# Side-chain replacements in a minibinder against a peptidase M13 protein

The target is the peptidase M13 N-terminal domain-containing protein from Rotaria socialis.

Target sequence, possibly a single domain: MFTSRLGALAVFGIRTRFDENDPTIKRLELYPAGLSMEVTDYGEDDPISTARRAAFQIYIIEIMKLLAKDAGITDINVEDRAFTVANDVFTIEKFLADSLRRNPTTNVPRTTNLQEISAQFFFEFDRLISHELDDPEAISVLTPIYLTNNMYFTDAFELVTDLEKYTYNCLS

Starting minibinder: MNVKQYKEAIQWVADIMTAIMGYQKAGEENPVSEEEKEFLKVLEKLLGLLTIKYNILKVMLAQQIEEDRRRQ

Predicted complex (target, then binder):
Amino acid sequence: MFTSRLGALAVFGIRTRFDENDPTIKRLELYPAGLSMEVTDYGEDDPISTARRAAFQIYIIEIMKLLAKDAGITDINVEDRAFTVANDVFTIEKFLADSLRRNPTTNVPRTTNLQEISAQFFFEFDRLISHELDDPEAISVLTPIYLTNNMYFTDAFELVTDLEKYTYNCLS
Amino acid sequence: MNVKQYKEAIQWVADIMTAIMGYQKAGEENPVSEEEKEFLKVLEKLLGLLTIKYNILKVMLAQQIEEDRRRQ
Repeated sequence: MFTSRLGALAVFGIRTRFDENDPTIKRLELYPAGLSMEVTDYGEDDPISTARRAAFQIYIIEIMKLLAKDAGITDINVEDRAFTVANDVFTIEKFLADSLRRNPTTNVPRTTNLQEISAQFFFEFDRLISHELDDPEAISVLTPIYLTNNMYFTDAFELVTDLEKYTYNCLS
Repeated sequence: MNVKQYKEAIQWVADIMTAIMGYQKAGEENPVSEEEKEFLKVLEKLLGLLTIKYNILKVMLAQQIEEDRRRQ
């Protein structure tokens, strides 16, 4: 099962860290990323969280309007479309934040490899990572890597890969 | 939304994604300031999120086309 590479980059990060057993060895780590504010900012009702959500949506709206202007888009619907995009961006980020709230990240990553997680999450991590890194030390699909927060990746990659499951409820 | 409206929404998102890619290409081909680097990071994230939206709209369009076909 194959999905868009670009969408996946919105939901996780790639970095290196030293192997816990041999500090001379660097391993890739895949970890939760993509949020614009703190996990709790997405749902809490306090005045600070509420202001941060509003500022975030205004910021996205203004970027969308700038990009539309630069693209030569002149239709009268630009404001409404920018607003819709900002709501959808917030909805996606809140989905990810809710997953992190249910599944707090621990300090103990899972050791795995690209072949195993590609099969598990139905996504071609090997192709994505190969494309995104100029690191020649990546990347046999069997090379040990770290995956931080397995349940987050389950939730995030269901969103990325099974769009029919989520179209009625998440972004309609 | 009807089929025409989905197609219009998809085209709008695609045009925005194309504009982002133009900024990314320009940044790869030319020296960029630190301020421009930070803006490009924001655009990269938005490109990913817009890709998710684009793909969802394509699924919804396909569903609407099938629904319209069944009603004939």

All structures and binding outcomes here are computational predictions, and none has been measured.

## 1. N55K

N55K, in the binder's second helix, is predicted to be neutral. The asparagine rests against target L163, whereas the lysine only grazes target E164, forming no salt bridge, and the binder shifts position. The starting design remains the parent sequence.

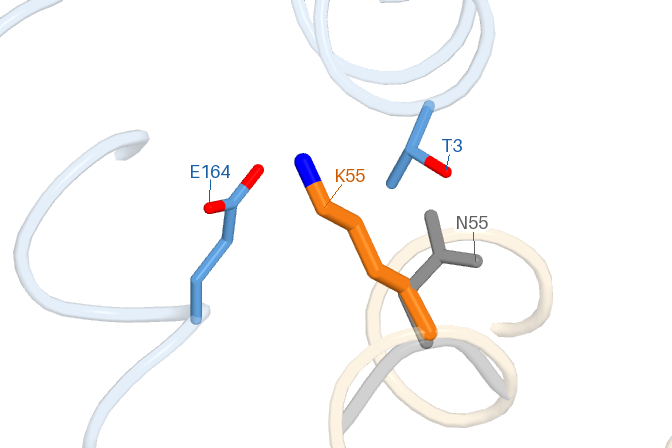
N55K near target T3 and E164, with the old binder overlaid on the new pose, the old side chain gray, the new one orange and target residues blue. The close-ups each come from a single predicted structure, whose polar contacts are dashed; the text follows the consensus of the predictions, so the two can differ.

## 2. A9M and E44D

This variant scores level with the parent sequence and is not kept. Methionine reaches from the first helix to target R81 and T84, and shortening residue 44 removes a close approach to the like-charged target E132. Several hydrophobic contacts disappear elsewhere, perhaps cancelling these gains.

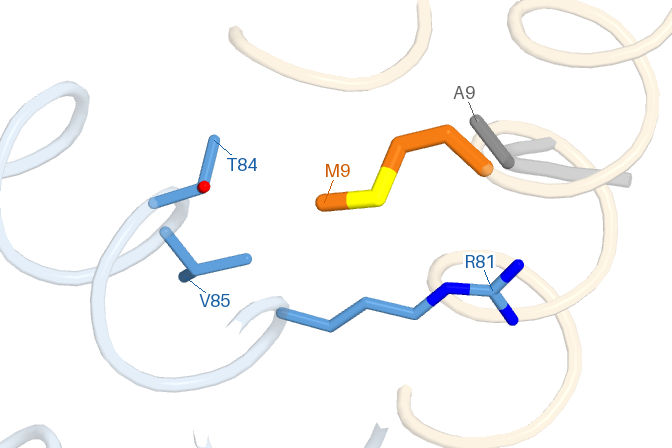
A9M beside target R81, T84 and V85.

## 3. V59K

V59K is predicted to be neutral, so the parent sequence stays. Valine only brushes target L163, E164 and T167, while lysine forms a salt bridge with E164. The attraction may do little more than repay the cost of taking both charges out of water.

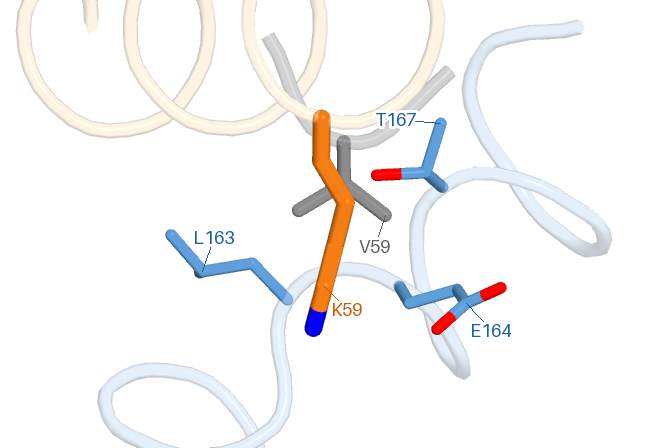
V59K with target L163, E164 and T167.

## 4. A9V and N55Q

Together, these replacements are predicted to destabilize the complex and are dropped. Residue 9 still scarcely reaches target R81. Glutamine gives up the asparagine's contact with target L163, and neighboring binder I56 loses target L171. Looser packing here is a plausible cause, though neither replacement is tested alone.

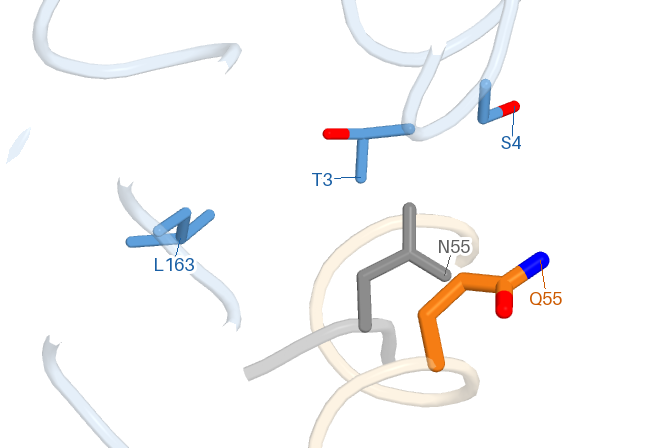
N55Q near target T3, S4 and L163.

## 5. K45S

The K45S variant is predicted to bind worse. Lysine lies against target G34, hydrogen-bonds to S36 and forms a salt bridge with E93. Serine, short and uncharged, makes neither polar interaction, which probably explains the decline. The parent sequence keeps K45.

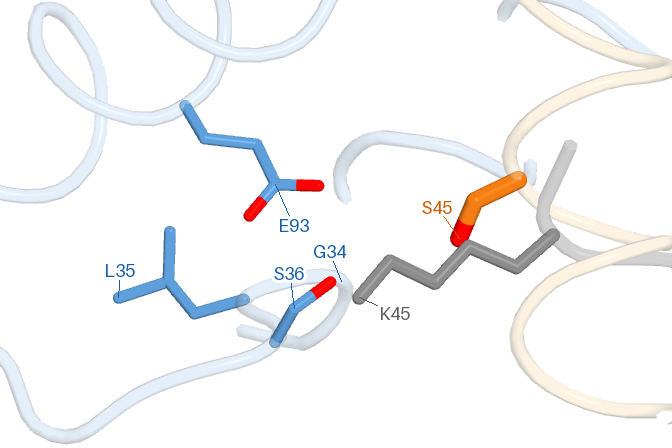
K45S among target G34, L35, S36 and E93.

## 6. I16V and L43R

This pair scores far below the parent sequence and is discarded. Binder I16 and L43 converge from different helices on target L67, with I16 also touching target A68 and I73. The variant cannot be placed reliably, so its contacts are unknown. Trimming one side chain and charging the other may disrupt this hydrophobic cluster.

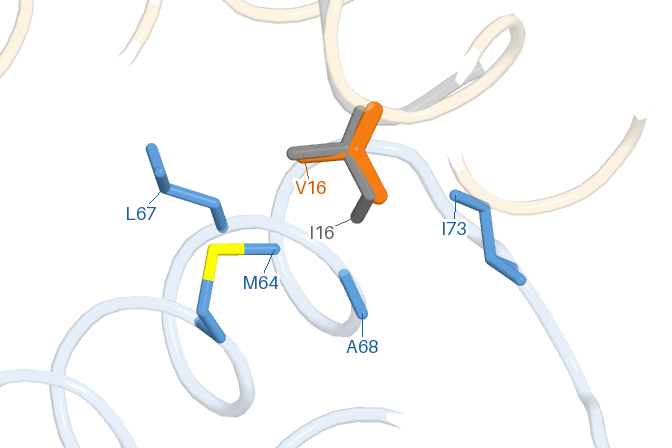
I16V with target M64, L67, A68 and I73.

## 7. A9S and L43F

The variant is inferior by the score and is set aside. Serine, like alanine, only skims target R81, and phenylalanine preserves leucine's contact with target L67. These local contacts do not explain the result, although farther away binder I56 loses target T167 and L171.

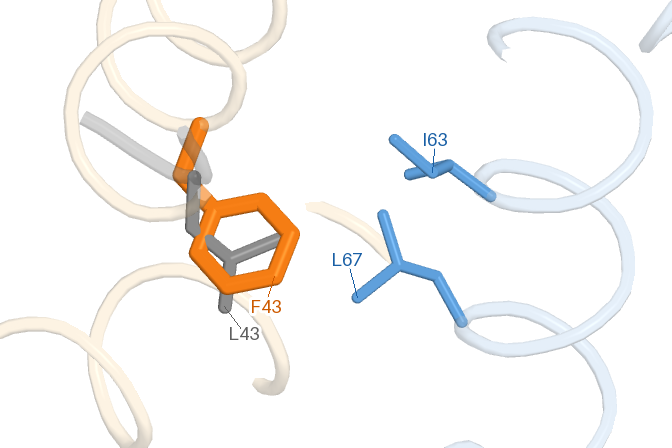
L43F beside target I63 and L67.

## 8. K53R and Y54M

These replacements are predicted to stabilize the complex, and the variant becomes the parent sequence. Arginine retains lysine's salt bridge with target D88 and now lies against that residue instead of target V85. Residue 54 has no consistent target contact before or after. The contacts suggest a role for arginine's broad charged group, but the two contributions cannot be separated.

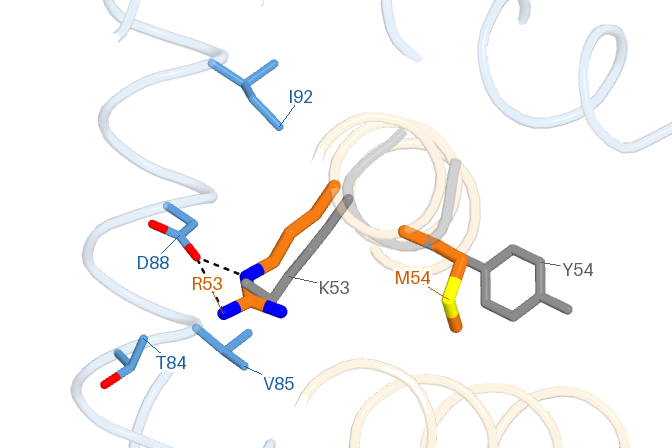
K53R and Y54M with target T84, V85, D88 and I92.

## 9. Y23H and Q63Y

The combination is predicted to be neutral and is not adopted. Histidine preserves the hydrogen bond to target D70 but loses tyrosine's packing against L67 and D70, suggesting some latitude in ring size. Binder residue 63 remains at the fringe of the interface.

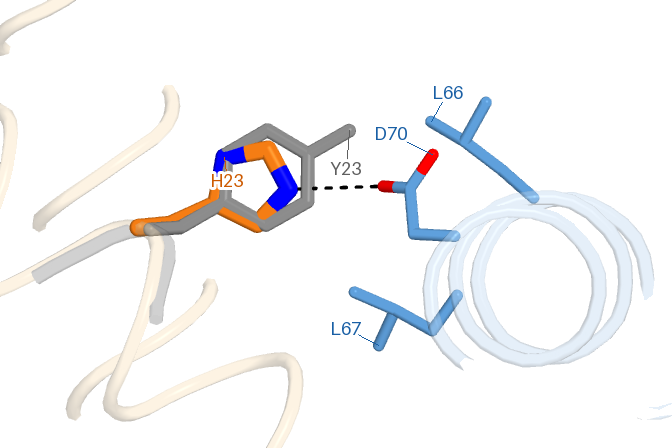
Y23H near target L66, L67 and D70.

## 10. L49W and Q63V

This pair is predicted to be strongly deleterious, and the parent sequence stands. Leucine fits among target A10, V89, I92 and E93; tryptophan adds V11 but loses E93. Valine gains target C170, while binder W12 loses target V85. The bulky new ring may disturb how the helices sit, though Q63V could also contribute.

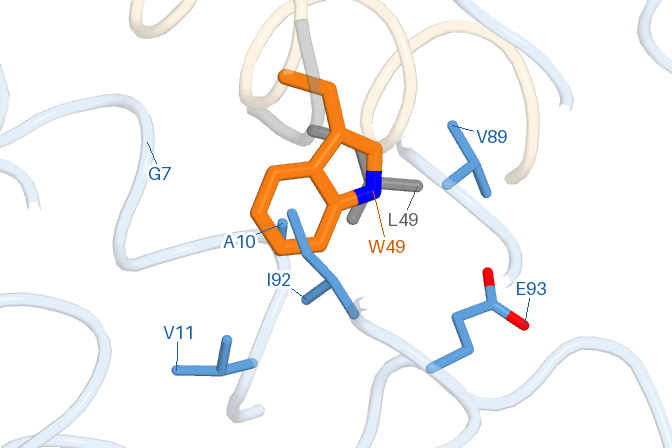
L49W among target G7, A10, V11, V89, I92 and E93.

## 11. R53Y

R53Y is superior by the score and joins M54 in the new parent sequence. Tyrosine exchanges the salt bridge with target D88 for a hydrogen bond and lays its ring against V85, D88 and I92. This single replacement shows that the prediction needs no positive charge here. Tyrosine probably suits the site because it satisfies the carboxylate while covering its nonpolar neighbors.

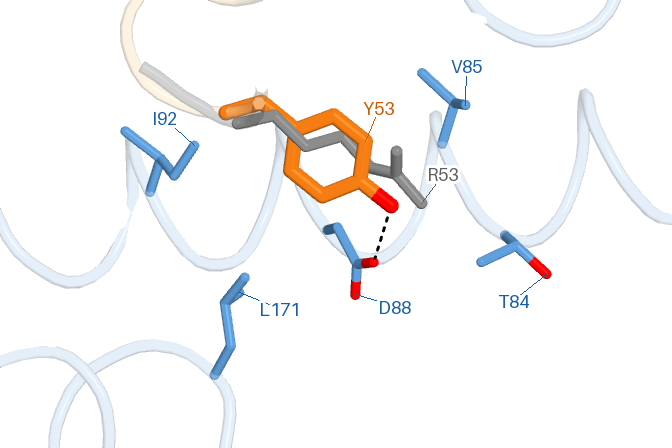
R53Y with target T84, V85, D88, I92 and L171.

## 12. A19L

A19L scores about the same as the parent sequence and is not retained. Alanine hardly reaches the target, whereas leucine contacts its L67, D70 and A71. Binder Y23 meanwhile stops packing against target D70, so contact may be redistributed more than increased.

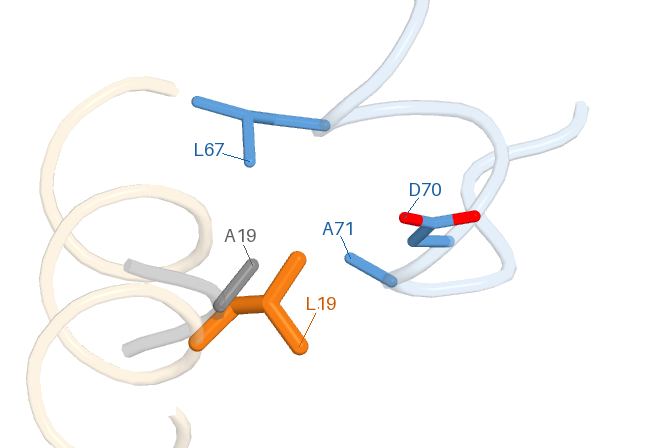
A19L beside target L67, D70 and A71.

## 13. L47M and Y53K

This variant is predicted to bind far worse and is rejected. Lysine restores the salt bridge with target D88 but gives up tyrosine's packing, including that against V85 and I92. Methionine loses leucine's contact with target L6, and the binder shifts, breaking the salt bridge between its E8 and target R81. Losing the ring is a likely cause given variant 11, although L47M may add to it.

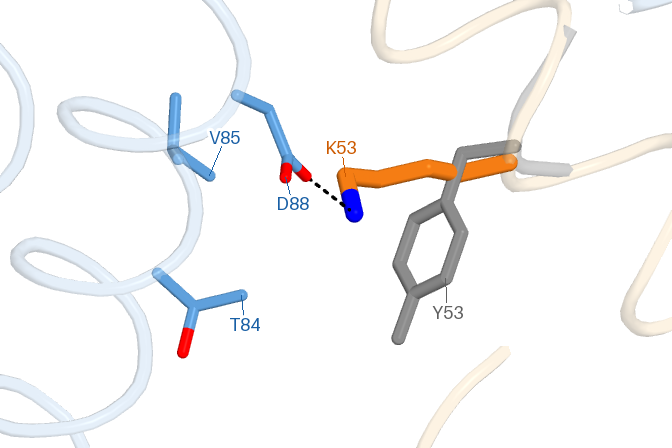
Y53K near target T84, V85 and D88, with the old binder overlaid on the new pose.

## 14. W12M and L47W

These replacements are predicted to destabilize the complex greatly, so neither is kept. Binder W12 spans target M64, I73, R81 and V85, of which methionine retains only R81. At position 47, tryptophan loses target L6 and merely grazes T3. Either loss could matter, though the broader one is at position 12.

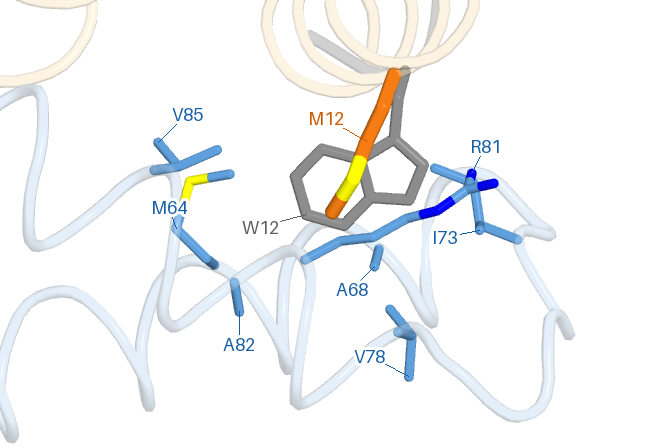
W12M among target residues including M64, I73, R81 and V85.

## 15. A19G

A19G is predicted to be neutral, leaving the parent sequence unchanged. Glycine removes alanine's faint contact with target L67 and A71. Since leucine is also neutral here, this position appears to contribute little.

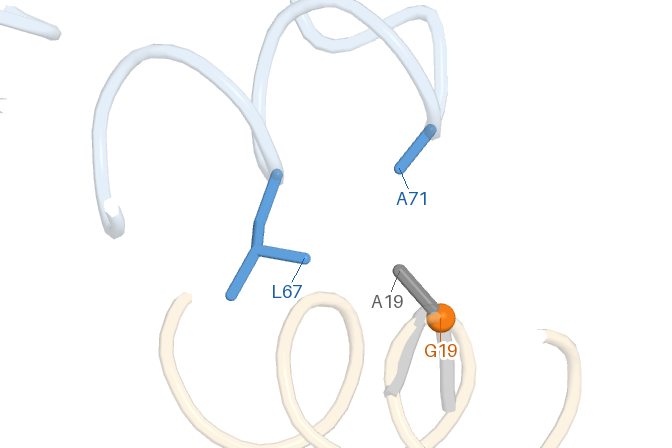
A19G beside target L67 and A71.

## 16. W12F and T18I

The variant scores on a par with the parent sequence and is not carried forward. Phenylalanine maintains tryptophan's contacts with target M64, I73, R81 and V85, while residue 18 makes no lasting contact either way. An aromatic ring seems able to cover this patch without tryptophan's full size.

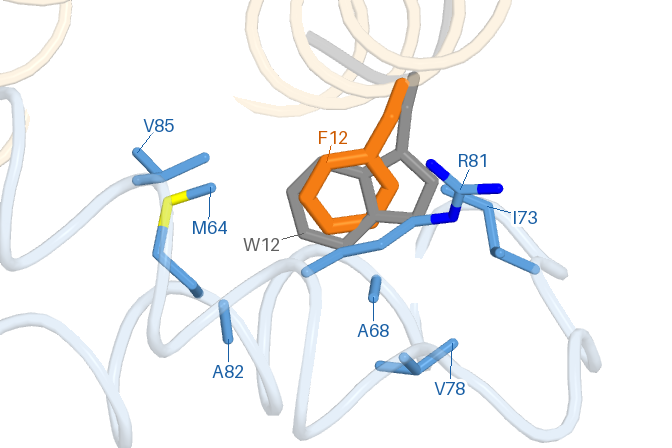
W12F among target residues including M64, I73, R81 and V85.

## 17. L46M and L47M

This pair is predicted to be neutral, and the parent sequence is retained. Binder M46 keeps target M64 and adds I60, while binder M47 has only a weak touch on target L6. Flexible hydrophobic side chains seem acceptable here, which further points to Y53K as the main liability in variant 13.

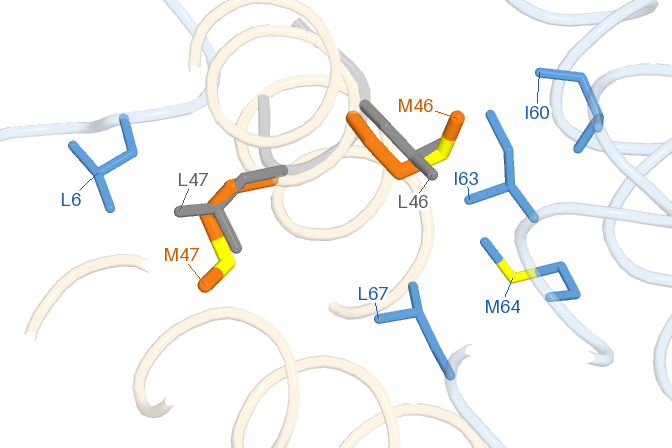
L46M and L47M with target L6, I60, I63, M64 and L67.

## The final design and what the target favors

The best design is variant 11, which differs from the start by K53Y and Y54M. It scores far above the starting design, and its interface is predicted with confidence.

Final sequence: MNVKQYKEAIQWVADIMTAIMGYQKAGEENPVSEEEKEFLKVLEKLLGLLTIYMNILKVMLAQQIEEDRRRQ

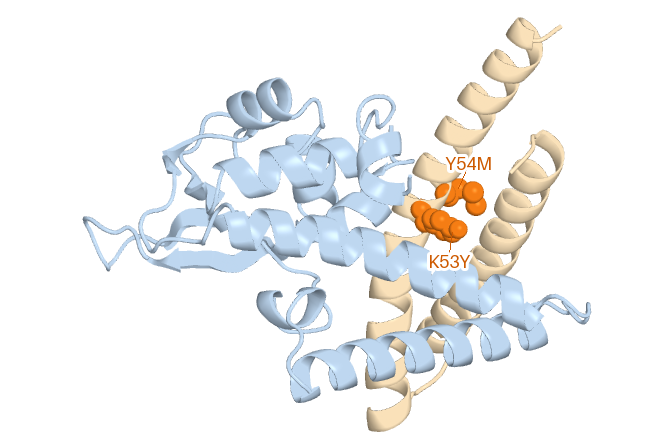
The final complex, with the target pale blue, the binder pale orange and side chains that differ from the start as orange spheres.

The predictions favor a hydrophobic face across both binder helices, supported by well-placed polar groups. The clearest preferences are tyrosine at 53, covering target V85 and I92 while hydrogen-bonding to D88, and lysine at 45, reaching target S36 and E93. Paired replacements suggest, less firmly, an aromatic ring at 12, aliphatic side chains at 16 and 43 around target L67, and leucine at 49. The model also places a hydrogen-bonding ring at 23 beside target D70, and binder I56 against target I92, L163 and L171.

The predictions disfavor shortening binder K45 to serine. They also disfavor variants that remove the ring at 12 or 53, put arginine or phenylalanine at 43, or put tryptophan at 47 or 49, although each of those carries a second replacement. Extra contact at 19 or a salt bridge at 59 brings no predicted gain, so adding an interaction is not enough in itself.